Nanobody substitutions against the transcriptional antiterminator Rof from Acidithiobacillus

Target sequence: MASEPPYIPIGCALHSELELAAIQRRRVRLQLRDGRELRGIIADVWTEKGREYLRLRSEDGKEQVVDLAWMESVG

Starting nanobody, numbered sequentially along the chain: QVQLQESGGGLVQAGGSLRLSCAASGNTSSIRFTGWYRQAPGKERELVAGIRSGGGTDYADSVKGRFTISRDNAKNTVYLQMNSLKPEDTAVYYCAVNVDPRVIDYDDPDYWGQGTQVTVSS

The predicted pose of the binder on its target:
């Protein structure tokens, strides 16, 4: 079982859109590379040990942390 | 498969301190997040503090400044230092972990410990 997938950085446009959406507290739809769609407000975007993450808060009160390497798009 | 064993609970007077331990065994390299949760009688289980494998931490507002989560990788153990304890901190405290590298769902951990009782008397 792989302990850490290879880091594949997202493009500059997607990264900038995520950061702007976080600042604006805009509701987003996140499409992940595994086909999942997550909805909510991006509460934070940060880096840990060279990998980027976001914190997503959904309307039902769930909190999720997403590794940006698995992001496909944001709407 | 990950097994978790909590310890360190007990009875303490208000204003006192306790240190909880969560010892992990099994496939511990797969752990992406370890959280301490608590459940008081008649209430829903809530995340108290958590630590991600990269070292980042999160705390419930009700415990910020009083509780500290930390990790000893050599012992595969996560600690919760609880200071300035209040009667409302009385609960069963659970350790739980997420192993999904892509998305950490704080409300749906993959593995849980058995729990340890913390009782804070006035």
């Amino acid at each position: 079982m792989a302990s850490e997938p290879p880091y594949i950085p997202i493009g500059c446009a997607l990264h900038s859109e995520l950061e702007l959406a976080a600042i604006q507290r805009r509701r987003v739809r996140l499409q992940l590379r595994d086909g999942r769609e997550l909805r909510g407000i991006i509460a934070d975007v940060w880096t840990e040990k060279g990998r980027e993450y976001l914190r997503l808060r959904s309307e039902d009160g769930k909190e999720q942390v997403v590794d940006l390497a698995w992001m496909e798009s944001v709407g | 498969q990950v097994q978790l064993q909590e310890s360190g609970g007990g009875l303490v007077q208000a204003g006192g301190s306790l240190r909880l331990s969560c010892a992990a065994s099994g496939n511990t390299s797969s752990i992406r997040f370890t959280g301490w949760y608590r459940q008081a009688p008649g209430k829903e289980r809530e995340l108290v503090a958590g630590i991600r494998s990269g070292g980042g931490t999160d705390y419930a507002d009700s415990v910020k400044g009083r509780f500290t989560i930390s990790r000893d990788n050599a012992k595969n153990t996560v600690y919760l230092q609880m200071n300035s304890l209040k009667p409302e901190d009385t609960a069963v405290y659970y350790c739980a972990v997420n192993v999904d590298p892509r998305v950490i769902d704080y409300d749906d951990p993959d593995y849980w410990g058995q729990g340890t009782q913390v009782t804070v008397s006035s």

All structures here are predicted, and every binding outcome is computed from them rather than measured.

1. The first design makes two CDR3 substitutions, R102V and Y106I, and predicted affinity rises sharply. Binder Arg102 sits near target Arg36, so valine plausibly relieves a repulsion. It also adds contact with target Asp34 while keeping the Trp70 contact and the backbone hydrogen bond to Asp67. Ile106 retains tyrosine's backbone bond to target Glu63 and its contact with Val65, and now also rests against Glu63. Neither substitution is tested alone, and both enter the template for the next design.

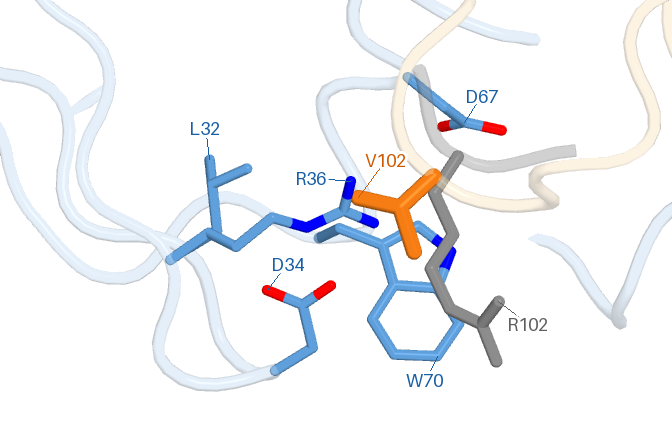
R102V beside target Leu32, Asp34, Arg36, Asp67 and Trp70, with the old side chain gray, the new one orange and the target residues blue. Here and below, any dashes link polar atoms that lie close in one sampled model; only those that persist from model to model count as bonds in the text.

2. With R52Y in CDR2 and I106Y in CDR3, the modelled interaction gets much weaker. Binder Arg52 forms a salt bridge with target Glu48, despite lying near Arg55. Tyrosine cannot replace that charge pair, which may explain the loss, but the variant has no reliable placement from which to read new contacts. The template is unchanged.

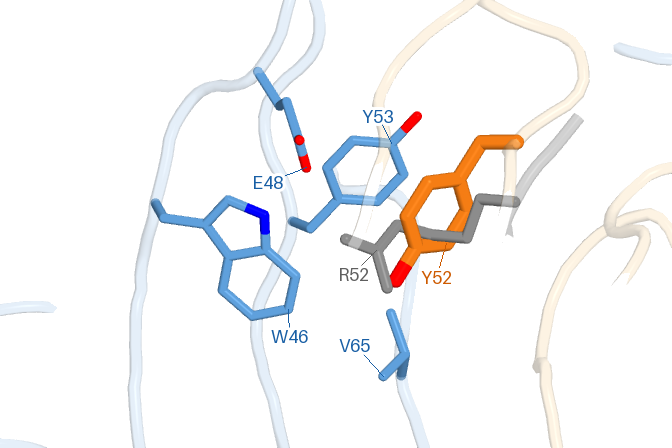
R52Y with target Trp46, Glu48, Tyr53 and Val65.

3. Pairing S30Y in CDR1 with I106V is computed to be unfavorable. Binder Ser30 has no consistent partner, and Tyr30 only grazes target Ala2. Val106 keeps the backbone bond to target Glu63 but no longer reaches Val65, suggesting that the shorter side chain gives up useful hydrophobic contact. Neither substitution is kept.

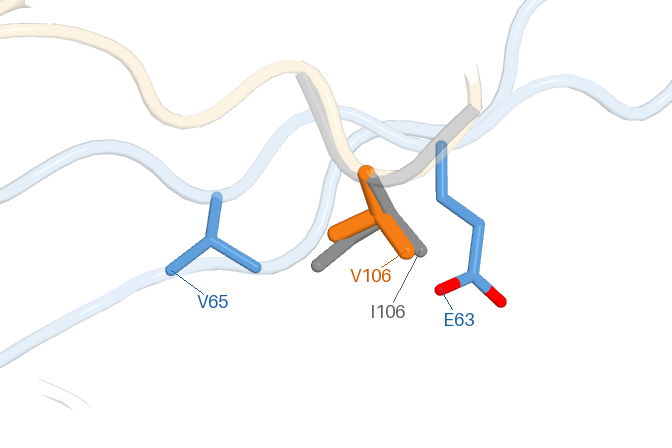
I106V next to target Glu63 and Val65.

4. D100L and I104P, both in CDR3, come out far behind in the prediction. In the template, Asp100 makes a salt bridge with target Arg36, and Ile104 pairs its backbone with Val65 in a target strand. Leucine has no charge and proline has no backbone NH, so both interactions are probably at risk, although the new binding geometry is uncertain. The template stays.

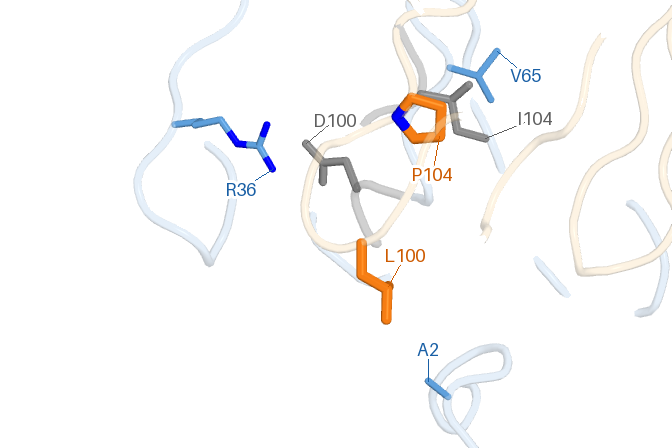
D100L and I104P laid onto the template's pose, with target Ala2, Arg36 and Val65.

5. This design combines D58E in CDR2 with V103S and D107T in CDR3, and predicted affinity falls steeply. Glu58 preserves the salt bridge to target Arg55, and Thr107 still meets target Lys62 and the Glu63 backbone. The clearest difference is at binder position 103, where valine nestles against target Arg36, Leu38 and Gln64, while serine offers only a hydrogen bond to Gln64. Lost nonpolar contact is a likely cause, though not an isolated one. All three are dropped.

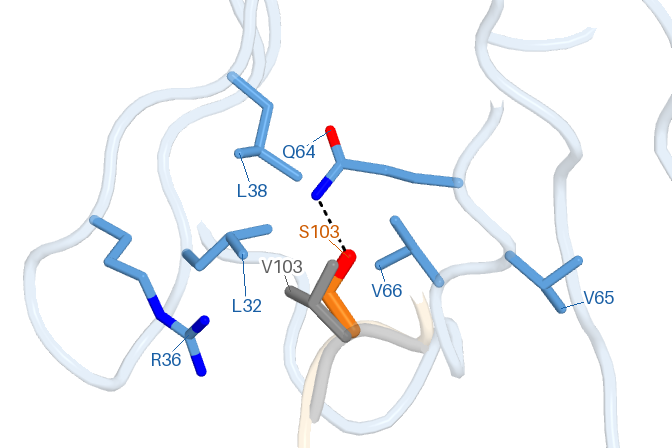
V103S among target Leu32, Arg36, Leu38, Gln64, Val65 and Val66.

6. The same positions now receive D58Y, V103R and D107E, which are computed to be strongly unfavorable. No dependable complex emerges, so any explanation rests on the old contacts. Tyr58 lacks the charge that pairs with target Arg55, and Arg103 would bring a long, positive side chain toward target Arg36 and Leu38. The template is retained.

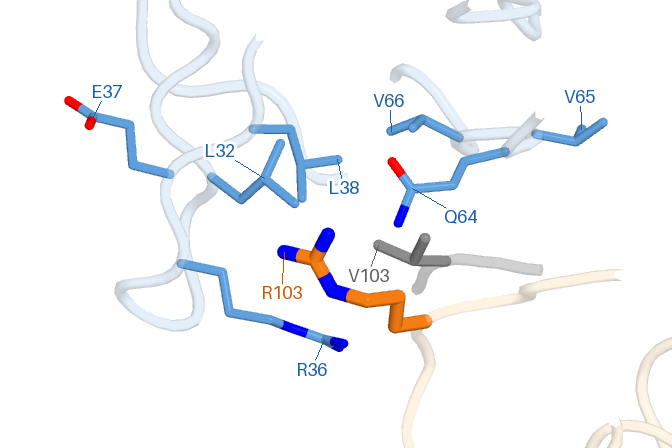
V103R superimposed on the template's pose, near target Leu32, Arg36, Leu38, Gln64 and Val66.

7. Next come D105T, I106Y and D107Q in CDR3, and the modelled interaction gets stronger. Whereas Asp105 only brushes target Glu63 and Gln64, Thr105 lies against Lys62 and Gln64 and hydrogen-bonds to the latter. Tyr106 and Gln107 keep their predecessors' contacts, and the unchanged binder Asp108 gains a salt bridge with target Lys62. Removing two negative charges near target Glu63 may help the loop settle. All three substitutions join the template.

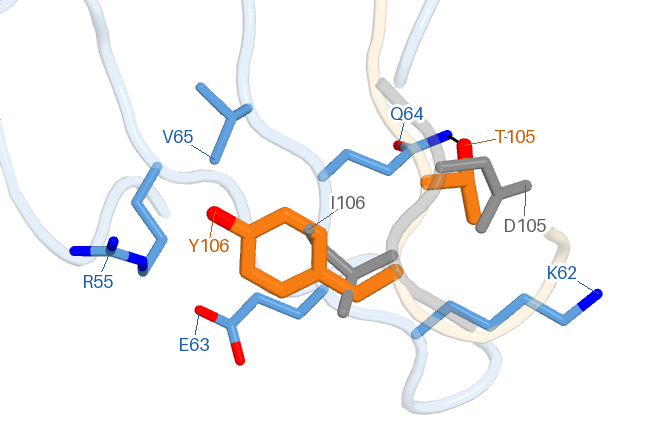
I106Y and D105T with target Arg55, Lys62, Glu63, Gln64 and Val65.

8. G56M in CDR2 plus D108H in CDR3 puts the design far behind in the prediction. Met56 touches target Trp46 and Glu48 but lacks glycine's backbone hydrogen bond to Glu48. His108 stays against target Lys62 without the salt bridge, and binder Val102 loses contact with target Asp34. The added bulk apparently cannot make up for these losses, and the template stands.

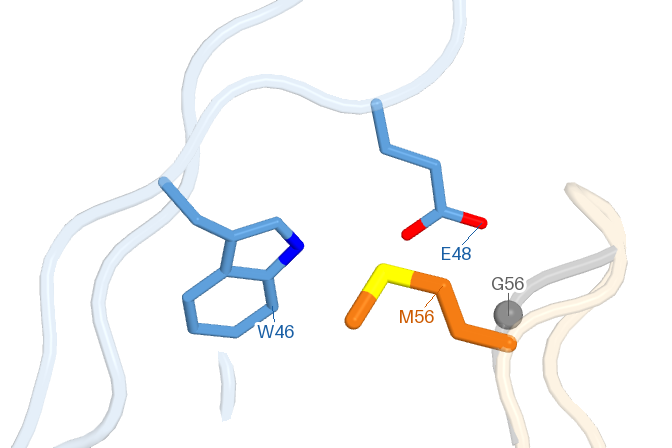
G56M beside target Trp46 and Glu48.

9. When V103S is combined with I104D, predicted affinity falls a long way. The template's Val103 fits among target Arg36, Leu38, Gln64 and Val66, and Ile104 bonds to the backbone of target Val65. The variant cannot be placed with confidence, but two polar replacements seem poorly suited to this partly hydrophobic surface, in line with design 5. Neither is carried forward.

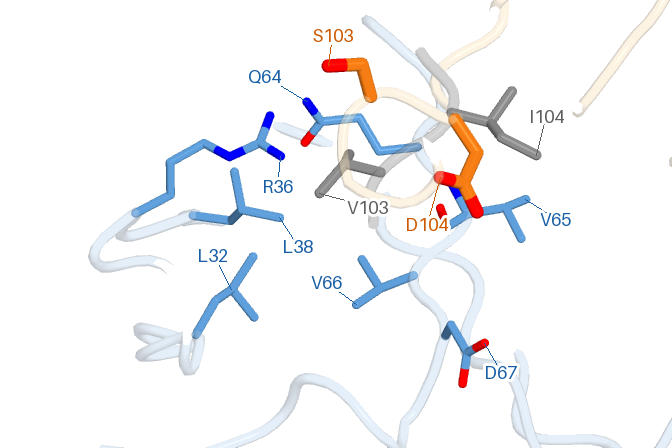
V103S and I104D laid onto the template's pose, with target Arg36, Leu38, Gln64, Val65, Val66 and Asp67.

10. G56Y, Y106N and Q107R together make the modelled interaction much weaker. The binding mode is unresolved, leaving several possible causes. Tyr56 may crowd the spot where glycine approaches target Glu48, Asn106 offers less surface to target Val65, and Arg107 would put a positive charge by target Lys62. The template does not change.

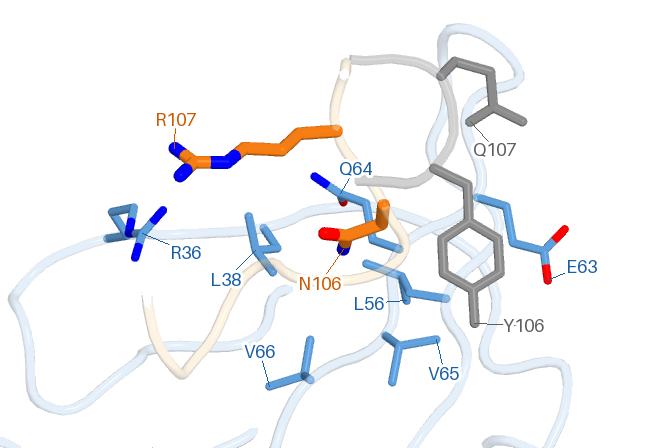
Y106N and Q107R overlaid on the template's pose, with target residues including Glu63, Gln64, Val65 and Val66.

11. Three acidic substitutions, G54D and G56E in CDR2 and I104E in CDR3, are computed to be highly unfavorable. In the template, these positions hydrogen-bond through their backbones to target Lys49, Glu48 and Val65, respectively. Replacing the glycines could distort CDR2, and Glu56 could repel target Glu48, but there is no trustworthy model of the complex to check either idea. The design is discarded.

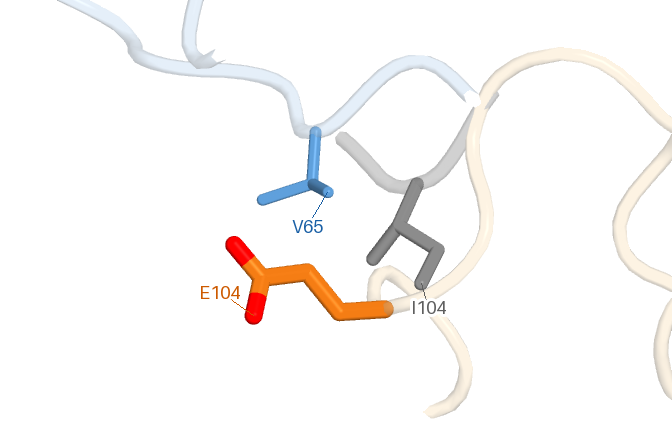
I104E next to target Val65.

12. With V102T and T105N, predicted affinity falls markedly. Thr102 keeps the backbone bond to target Asp67 and the Trp70 contact but loses Asp34. Asn105 still touches target Gln64, without threonine's hydrogen bond or its Lys62 contact. Binder Tyr106 and Asp108 also lose their close fit against target Glu63 and Lys62, so these modest changes seem to loosen much of CDR3. The template keeps Val102 and Thr105.

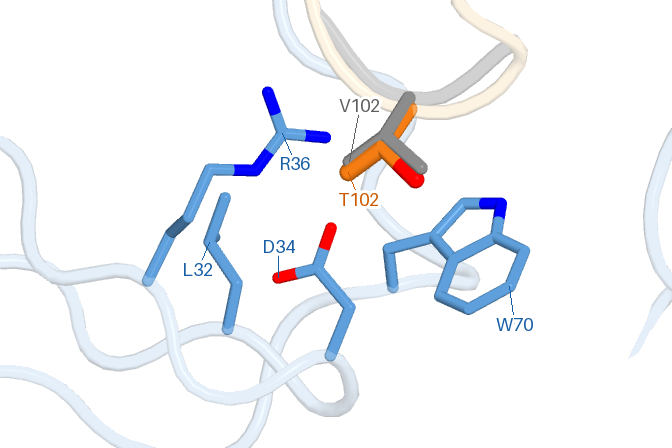
V102T among target Leu32, Asp34, Arg36 and Trp70.

13. A design carrying V103K and Y106I comes out far behind in the prediction, and its position on the target is uncertain. Isoleucine at 106 has already made the same contacts as tyrosine in an earlier template, so suspicion falls mainly on Lys103, which would place a positive charge in valine's niche beside target Arg36. Neither substitution is adopted.

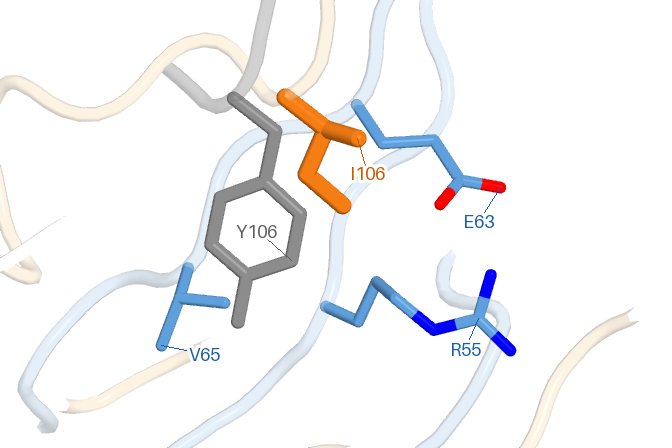
Y106I with target Arg55, Glu63 and Val65.

14. R32E in CDR1 together with V102I is computed to be favorable. Binder Arg32 only skims target Glu4, and Glu32 has no lasting contact. Ile102 has the same target partners as valine: Asp34, Trp70 and the Asp67 backbone. Its extra carbon may fill the space better, but the contacts do not explain the gain or show which substitution supplies it. Both go into the template.

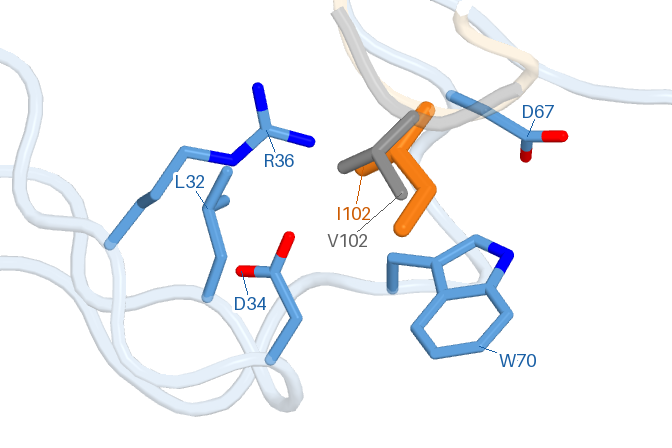
V102I beside target Leu32, Asp34, Arg36, Asp67 and Trp70.

15. After R52W and G56N in CDR2, the modelled interaction gets far weaker. Trp52 reaches target Val65 but gives up arginine's salt bridge to Glu48, while Asn56 makes fuller contact with Glu48 than glycine does in this template. As in design 2, an aromatic ring appears to be a poor trade for the charge pair. The template is kept.

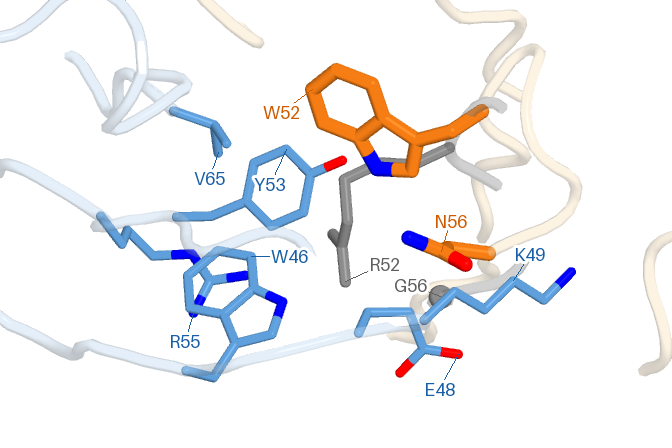
R52W and G56N with target Trp46, Glu48, Lys49, Tyr53, Arg55 and Val65.

16. Combining D58E with D100S makes predicted affinity fall sharply. Glu58 still pairs with target Arg55 and avoids aspartate's closeness to target Glu63. Ser100, however, hardly reaches target Arg36, so that salt bridge disappears, as does the one between binder Asp108 and target Lys62. These losses are the likeliest explanation, though D58E is never tested alone. Both substitutions are dropped.

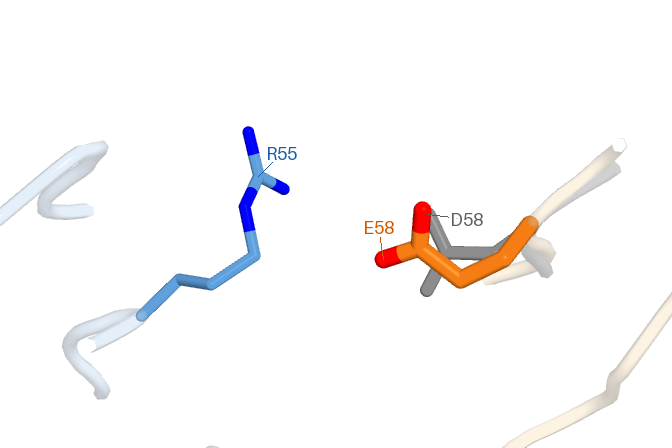
D58E next to target Arg55.

The best overall is design 14, which comes out far ahead of the starting nanobody in the prediction and has a confidently modelled interface. It carries R32E, R102I, D105T and D107Q, with position 106 back at its original tyrosine.

Final sequence: QVQLQESGGGLVQAGGSLRLSCAASGNTSSIEFTGWYRQAPGKERELVAGIRSGGGTDYADSVKGRFTISRDNAKNTVYLQMNSLKPEDTAVYYCAVNVDPIVITYQDPDYWGQGTQVTVSS

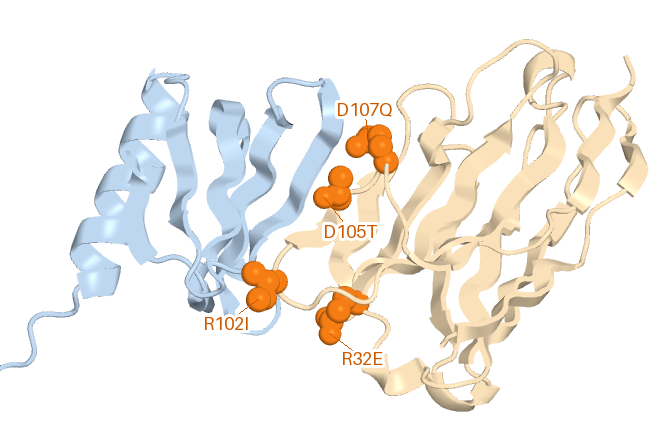
The final complex, with the target pale blue, the binder pale orange and the side chains that differ from the start as orange spheres.

Against this target, the predictions favor a CDR3 that runs along the strand from Lys62 to Asp67, with binder positions 102, 104 and 106 making backbone hydrogen bonds to it. The preferred side chains are valine or isoleucine at 102 against target Trp70, a compact hydrophobic valine at 103 by target Leu38, isoleucine at 104, and tyrosine or isoleucine at 106 to reach target Val65. Neutral, polar Thr105 and Gln107 are favored as a pair over the original aspartates. Around this core, the best models pair binder Arg52, Asp58, Asp100 and Asp108 with target Glu48, Arg55, Arg36 and Lys62, respectively.

The predictions disfavor designs that break those salt bridges, put serine or a positive charge at 103, put proline or an acid at 104, shorten 106 or replace binder Gly56. Because every design changes several residues at once, these preferences for individual positions remain inferences.